The target is S-adenosylmethionine decarboxylase from Streptosporangium sandarakinum.

Target sequence: MPDGVVTPLHPSGLSRTGSRHVLAALHGVAETVVNDAAVLSDALQEALRHAGAPVIENAQQELPPGVAVLAWSASSHAIVHTWPSCRLVRADIVTCGPADAEQVLQMLMSRLQPQWTEQVLVSWPLGAIASPPAPDRRRHYQNHTSQLPASPLDSFRSPS

Starting minibinder: PSPLAEAMFQFLKKIMEKKKPSIETILAIALSLTRVFADEEGEDIEEVYEELKELIEEYAKENQ

Predicted structure:
């Protein structure tokens, strides 16, 4: 091997421990945005590309009460589904390797301009995507400490 | 299979027929769909995911 092989994965290597998983609820997104699959799709694809996940393909479908938008790379993907009457966008972002799920979310927030956001950051071991764990509802509400703005639909949970 | 799992499978089936993501990628996407939709619909997330996974695995076998 040439000793000059530079693998500058070190900056992201601290987060290279497997797939990252971010679940987010973006609240107060403008009604014109939550009803626009093209805007949502463009925002999602740009967010993946910006985070280092080259988009292979995307899909969208009207899924009442709103729309679902999906995009994926070789090892990462993200899904957005909307509830327009609540001005709500839910996102499930899974990245592997150097792609950064938090960057995907930050780019989505920049493009969609929610009034506030709830999120859970999950780190899975390598290979966990192929053998998904059982759902864990406690993980959802335990994220309140990082994003807990006042919301009409505030969970009112007291996990502490 | 539940109606939700079948609808999600039909969505993924269109993708699998035209874009051919790896089985691991499809299963990860299926989990994400289940988390987003089943939780909001008040469905049993685990049950919906297992049904969807079975449909995906059968589809993958038929295409070998």
């Amino acid at each position: 091997m040439p000793d000059g092989v530079v693998t500058p994965l070190h900056p992201s290597g601290l987060s290279r421990t497997g797939s990252r998983h971010v679940l987010a609820a973006l609240h107060g997104v403008a009604e014109t945005v939550v009803n626009d699959a093209a805007v949502l799709s463009d925002a999602l694809q740009e967010a993946l590309r910006h985070a280092g996940a080259p988009v292979i393909e995307n899909a969208q479908q009207e899924l009442p009460p709103g729309v679902a938008v999906l995009a994926w790379s070789a090892s990462s993907h993200a899904i957005v589904h909307t509830w327009p009457s609540c001005r709500l966008v839910r996102a499930d972002i899974v990245t592997c390797g150097p792609a950064d799920a938090e960057q995907v979310l930050q780019m989505l927030m920049s493009r969609l301009q929610p009034q506030w956001t709830e999120q859970v950051l999950v780190s899975w071991p390598l290979g966990a995507i192929a053998s998904p764990p059982a759902p864990d509802r406690r993980r959802h509400y335990q994220n309140h400490t990082s994003q807990l703005p006042a919301s009409p639909l505030d969970s009112f949970r007291s996990p502490s | 299979p539940s109606p939700l799992a079948e609808a999600m499978f039909q969505f993924l089936k269109k993708i699998m027929e035209k874009k051919k993501p790896s089985i691991e990628t499809i299963l990860a996407i299926a989990l994400s769909l289940t988390r987003v939709f089943a939780d909001e619909e008040g469905e049993d997330i685990e049950e919906v995911y297992e049904e969807l996974k079975e449909l995906i695995e059968e589809y993958a076998k038929e295409n070998q």

All structures and changes in binding described here are computed, and none has been measured.

Problem: The starting binder is the first template, meaning the best design so far. How does the swap A28S, in its second helix, affect predicted binding?

Solution: Predicted affinity increases greatly, and this mutant becomes the template. Ala28 rests against target Ile129, whereas Ser28 only grazes target His77. The binder repositions, the backbones of its Arg35 and Val36 gain hydrogen bonds to target Arg90, and Val36 also settles against that arginine. The benefit probably comes from this new seating, since the serine itself touches so little.

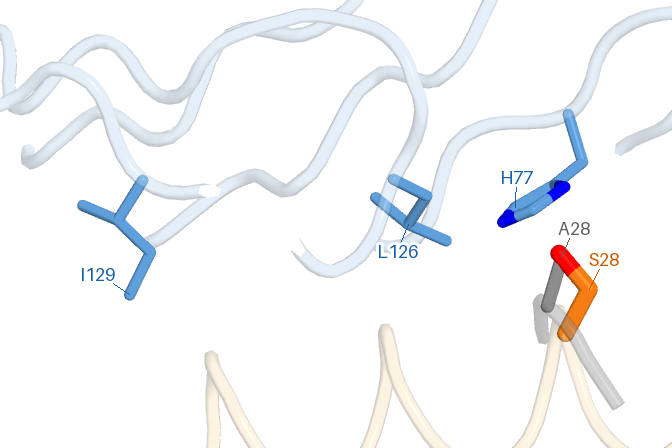
Close-up of A28S with target His77, Leu126 and Ile129, showing the old side chain in gray, the new one in orange and target residues in blue. Throughout, dashed lines are the polar contacts of just the one model drawn; the description keeps to bonds found in a majority of the models.

Problem: What happens when A7L and K19Y in the first helix join V36I in the second?

Solution: The mutant is predicted to bind more weakly, so the template stays. Leu7 reaches target Gln61 and Leu70, and Tyr19 hydrogen-bonds to target Glu57. However, the binder docks differently: Val36 lay against target His81, Arg90, Ala91 and Asp92, while Ile36 merely brushes Ile79 and loses the backbone bond to Arg90. That loss may outweigh the gains, though no single swap can be blamed.

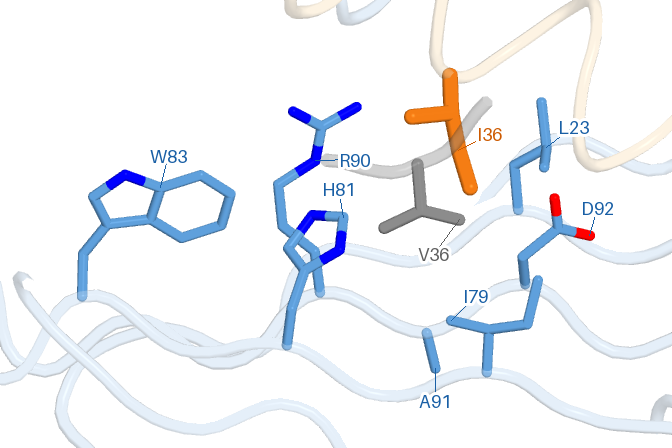
Close-up of V36I with target Ile79, His81, Arg90, Ala91 and Asp92.

Problem: How does E40P fare in the loop after the second helix?

Solution: It outperforms the template in silico and replaces it. Glu40 touches target Trp83, Leu88 and Arg90, while Pro40 has no lasting partner. As the binder moves, its Val36 gains target Ile79, and the backbone of Ala38 takes over from Arg35 in bonding to target Arg90. Binder Glu41 loses a hydrogen bond to target Trp83. Proline restricts the backbone, so it may help by shaping the loop.

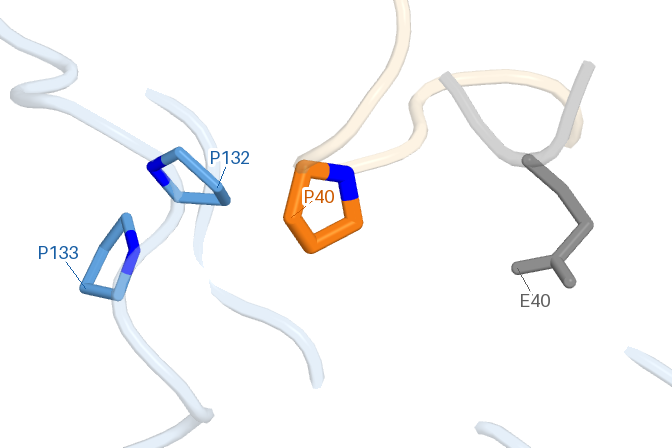
Overlay of E40P with target Pro132 and Pro133.

Problem: What does F11I do in the first helix?

Solution: Predicted affinity decreases sharply, and the swap is dropped. Phe11 spreads across target Ala59, Gln60, Gln61, Ala68 and Leu70, but Ile11 keeps only Gln61 and Leu70. Binder Lys19, Pro21 and Ile29 also lose contacts. Isoleucine branches next to the backbone, which may make it an awkward fit at this helical position.

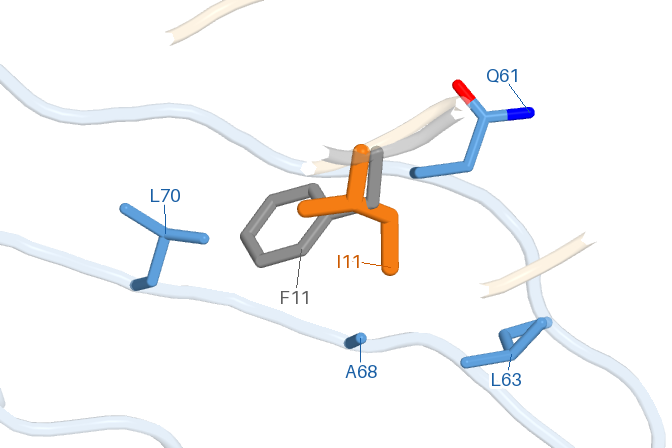
Overlay of F11I with target Gln61, Leu63, Ala68 and Leu70.

Problem: What follows from L33M and R35K in the second helix, together with E41V in the loop?

Solution: The calculation strongly disfavors this mutant, leaving the template in place. Met33 still meets target Ile79, and Lys35 preserves the arginine's hydrogen bond to target His21 and salt bridge with Asp92. Position 41 has no regular partner either way. Elsewhere, binder Lys18, Val36 and Phe37 lose their respective contacts with target Glu57, Ile79 and Trp83. Poorer overall seating is a possible cause, but the swaps cannot be separated.

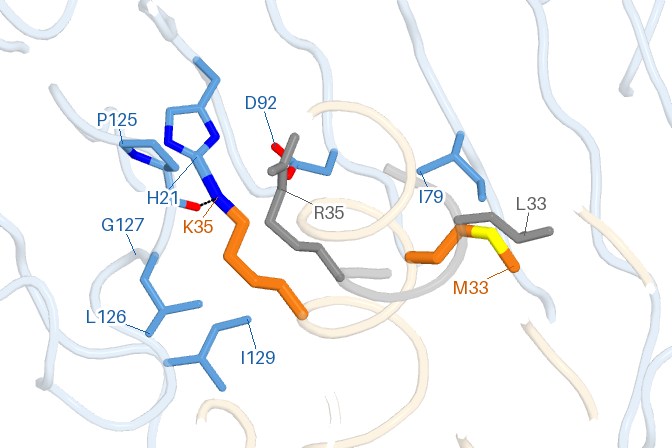
Close-up of R35K and L33M with target His21, Ile79, Asp92 and Ile129.

Problem: What is the effect of reversing a charge in the third helix with E46R?

Solution: Predicted affinity is about the same, and the template keeps Glu46. The glutamate lies against target Trp124, while the arginine finds no stable contact. Binder Phe11 and Lys14 pick up target Val69 and Gln61, respectively. Position 46 appears to be peripheral.

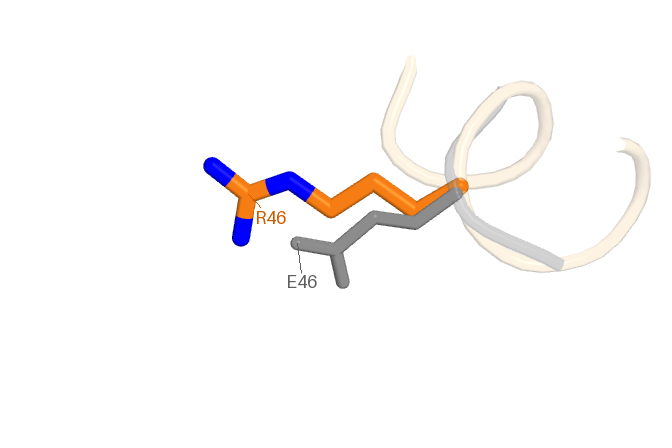
Overlay of E46R, with no target residue near enough to draw.

Problem: How does the loop swap A38E compare with the template?

Solution: The two are level by the score, so Ala38 stays. Glu38 trades target Val122 for Phe156 and retains the backbone hydrogen bond to Arg90. Because that bond uses the main chain, it can plausibly survive a change of side chain.

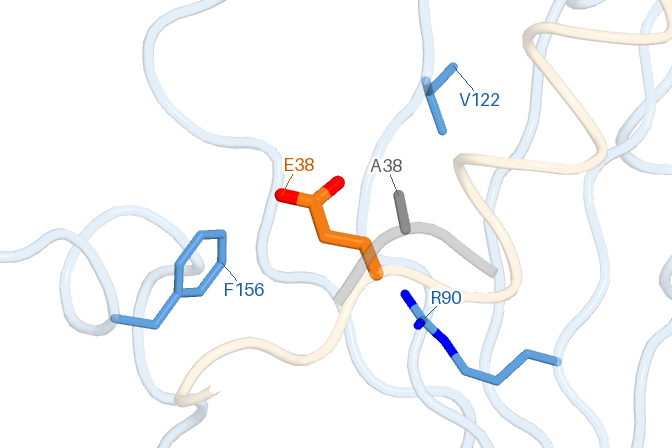
Close-up of A38E with target Arg90, Val122 and Phe156.

Problem: Suppose A38E is combined with K14R and K18F in the first helix. What happens?

Solution: The mutant is far inferior by the score and is discarded. No reliable docking emerges, so its contacts are unknown. In the template, Lys14 hydrogen-bonds to the backbone of target Gln60, and Lys18 forms a salt bridge with target Glu57, which phenylalanine cannot do. Since A38E alone is neutral, suspicion falls on the lysine swaps or on the combination.

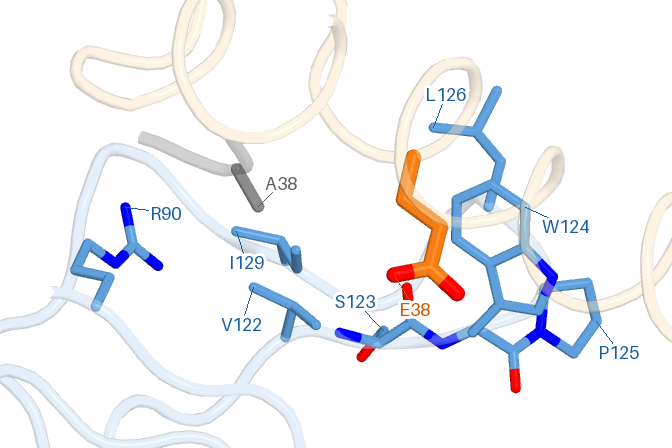
A38E overlaid on the template's pose, with target Arg90, Val122 and Trp124.

Problem: How does the second helix respond to I29E?

Solution: The mutant is predicted to bind much more weakly and is not kept. Ile29 nestles among target Leu70, Trp72, His77 and Ile79, whereas the glutamate version has no dependable placement. Burying a charge on this largely nonpolar patch would mean stripping away its water with little compensation, a likely reason for the drop.

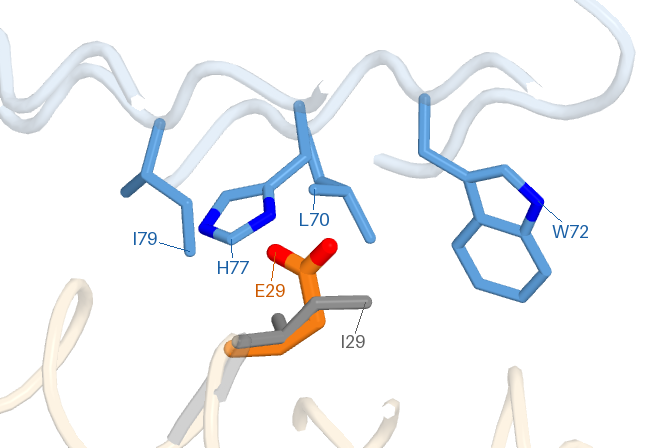
I29E overlaid on the template's pose, with target Leu70, Trp72, His77 and Ile79.

Problem: What comes of V36M, near the end of the second helix?

Solution: It underperforms badly in silico, and the template stands. Met36 keeps target Ile79, His81, Ala91 and Asp92, as well as the backbone bond to Arg90. It adds Val80 but no longer leans on Arg90. Such similar contacts do not explain the large decline, although a long, flexible side chain may suit the site less than a compact, branched one.

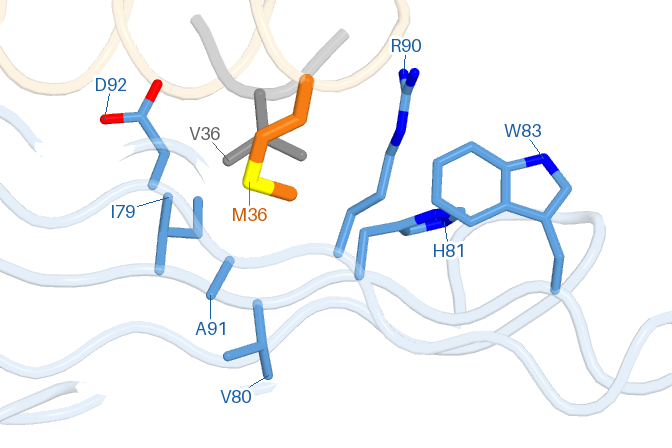
Close-up of V36M with target Ile79, Val80, His81, Arg90 and Asp92.

Problem: What is the result of S32Y in the second helix, D39E in the loop and E46L in the third helix?

Solution: Predicted affinity falls steeply, so none is carried forward. Ser32 hydrogen-bonds to target His77 and Asp92, while bulky Tyr32 lies against Ile79, His81 and Asp92 without either bond. Glu39 and Leu46 have no consistent partners. Binder Phe11 also loses target Ala59 and Gln60, and Lys18 loses its salt bridge. Crowding at position 32 is a reasonable suspect, but that swap is not tested alone.

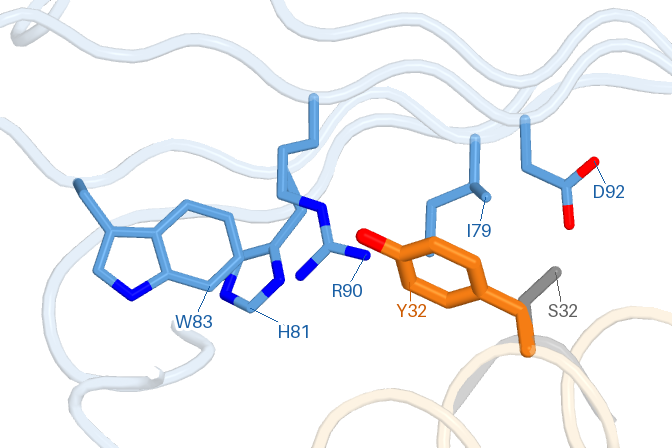
Overlay of S32Y with target Ile79, His81 and Asp92.

Problem: Returning to the first helix, how does F11L fare?

Solution: Predicted binding is essentially unchanged, and Phe11 is retained. Leu11 covers target Ala59, Gln60, Gln61 and Leu70, giving up only Ala68. Leucine branches farther from the backbone than isoleucine and suits helices better, which may explain why these isomers differ.

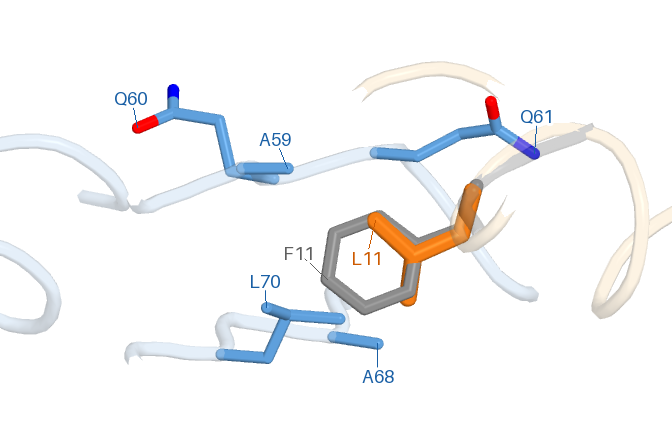
Close-up of F11L with target Ala59, Gln60, Gln61, Ala68 and Leu70.

Problem: And what about F11S at the same position?

Solution: This mutant roughly ties with the template in silico and does not replace it. Ser11 keeps only target Gln61 from the phenylalanine's contacts, but adds a hydrogen bond to the backbone of Glu62. The binder adjusts, and its Lys19 takes over the salt bridge with target Glu57 from Lys18. These polar contacts may offset the lost packing. Reduced size alone therefore seems not to explain the isoleucine result.

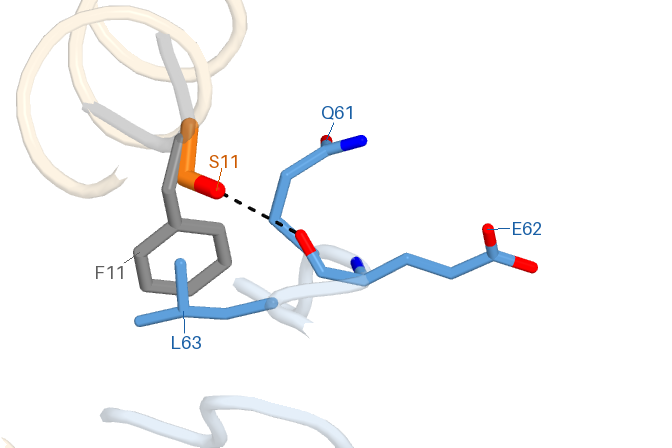
Overlay of F11S with target Gln61, Glu62 and Leu63.

Problem: What happens with K19S in the first helix plus I29F and V36I in the second?

Solution: The calculation favors this mutant, which becomes the template. Ser19 keeps target Trp72 and lets go of Glu57. Phe29 gives up target Ile79 but holds Leu70, Trp72 and His77, a plausible setting for an aromatic ring. Ile36 exchanges target His81 and Ala91 for Val80 and Trp83 while keeping Ile79, Asp92 and the backbone bond to Arg90. The credit belongs to the set. V36I also appeared in an earlier, disfavored mutant, so its fit may depend on context.

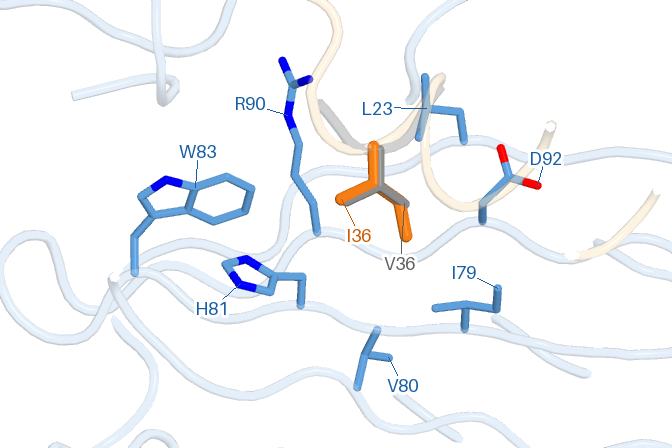
Close-up of V36I with target Ile79, Val80, Trp83, Arg90 and Asp92.

Problem: How do M8A in the first helix, P21V in the following loop and F37S in the second helix fare together?

Solution: Predicted affinity holds about steady, and the template is unchanged. Ala8 loses a faint contact with target Leu63, while Val21 gains target Trp72. Phe37 lies against target His81 and Trp83, whereas Ser37 hydrogen-bonds to His81. The gains and losses may cancel.

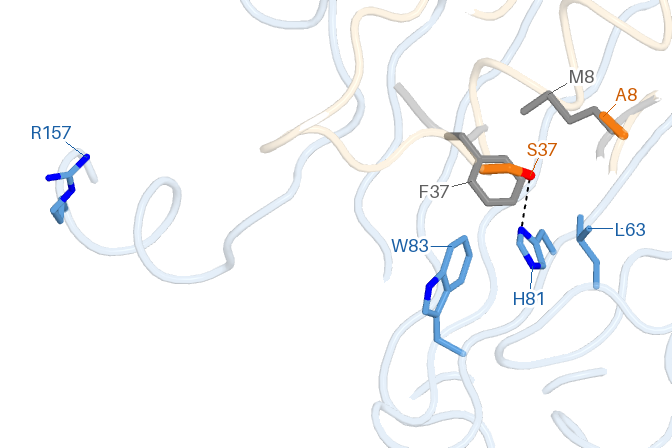
Close-up of F37S and M8A with target Leu63, His81, Trp83 and Arg157.

Problem: What does S19V do at the end of the first helix?

Solution: The mutant is inferior by the score, so Ser19 stays. Val19 keeps target Trp72 and adds Glu57, so lost contact does not explain the result. Valine may sit poorly at a helix end, or offer too little to the charged glutamate beside it.

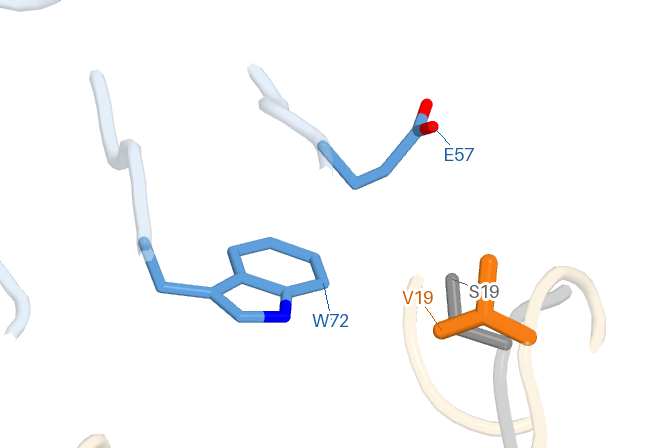
Close-up of S19V with target Glu57 and Trp72.

Problem: What is the effect of S28H in the second helix?

Solution: Predicted affinity decreases, and the swap is set aside. Ser28 lightly touches target His77 and Ile129, while His28 skims only His77. Binder Lys14 moves its hydrogen bond from target Gln61 to the backbone of Gln60. As with A28S, the effect seems indirect, with the larger ring perhaps disturbing how the helices sit.

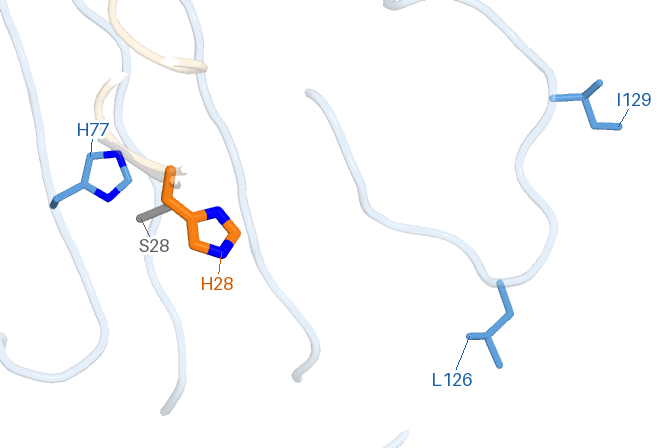
Close-up of S28H with target His77, Leu126 and Ile129.

Problem: How does the neighboring swap L27F compare?

Solution: The calculation shows no clear preference, and Leu27 remains. Neither side chain engages the target consistently, which probably explains the tolerance. Binder Lys14 loses its hold on target Gln61 without an evident net cost.

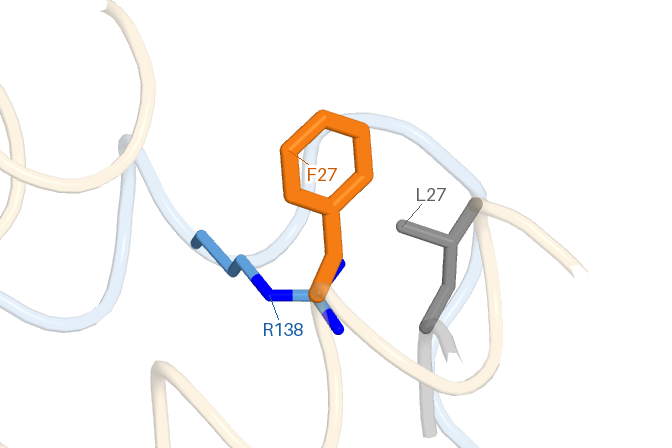
Close-up of L27F with target Arg138.

Problem: What results from E17Q, R35L and I45E, one in each helix?

Solution: The mutant is predicted to bind more weakly and is not adopted. Positions 17 and 45 have no regular target partner before or after. Leu35 turns to target Leu23 and Trp124, forfeiting the arginine's hydrogen bond to His21 and salt bridge with Asp92. That is the most visible loss, although a charge at position 45 could also unsettle the binder's own fold.

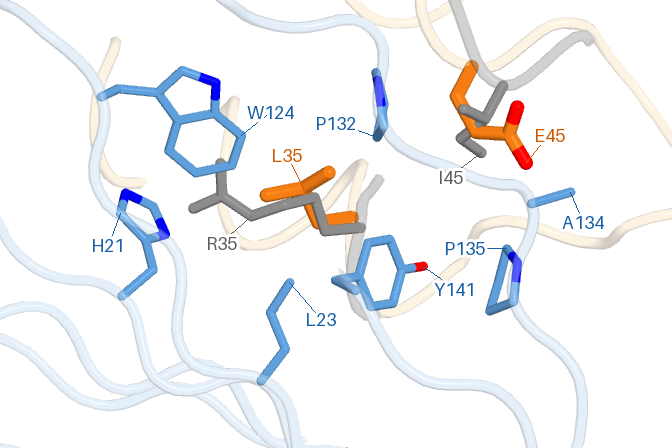
Close-up of R35L and I45E with target His21, Leu23, Trp124 and Pro135.

The best design overall carries K19S, A28S, I29F, V36I and E40P. It is far superior to the starting binder by the score, and its interface is modelled with confidence.

Final sequence: PSPLAEAMFQFLKKIMEKSKPSIETILSFALSLTRIFADPEGEDIEEVYEELKELIEEYAKENQ

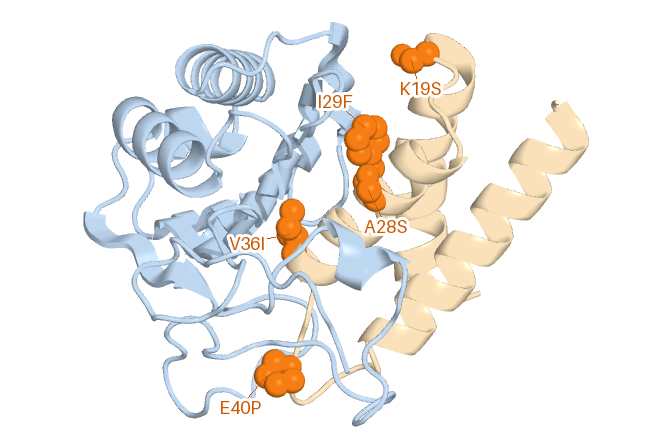
The whole final complex, with the target in pale blue, the binder in pale orange and side chains that differ from the start as orange spheres.

The predictions favor a binder that lays two helices across the target's strands. In the second helix, position 29 suits a large hydrophobic side chain against target Leu70, Trp72 and His77, with Leu33 covering target Ile79. Position 36 suits valine or isoleucine near target Ile79, Arg90 and Asp92. Polar contacts accompany this packing: small Ser32 bonds to target His77 and Asp92, Arg35 pairs with target His21 and Asp92, and the backbones at 36 and 38 bond to target Arg90.

In the first helix, Phe11 covers target Ala59 to Gln61, Ala68 and Leu70, though leucine and serine do about as well. Ile15 and Ser19 meet target Trp72. Serine at 28 and proline at 40 appear to help mainly by positioning the binder, with Pro40 ending up against target Thr145 and Leu153. Positions 27, 38 and 46 each tolerate the single swap tried.

The calculations argue against isoleucine at 11, valine at 19, histidine at 28, glutamate at 29 and methionine at 36. More tentatively, because the evidence comes from combined swaps, they discourage bulk at 32 and replacing Lys18 or Arg35.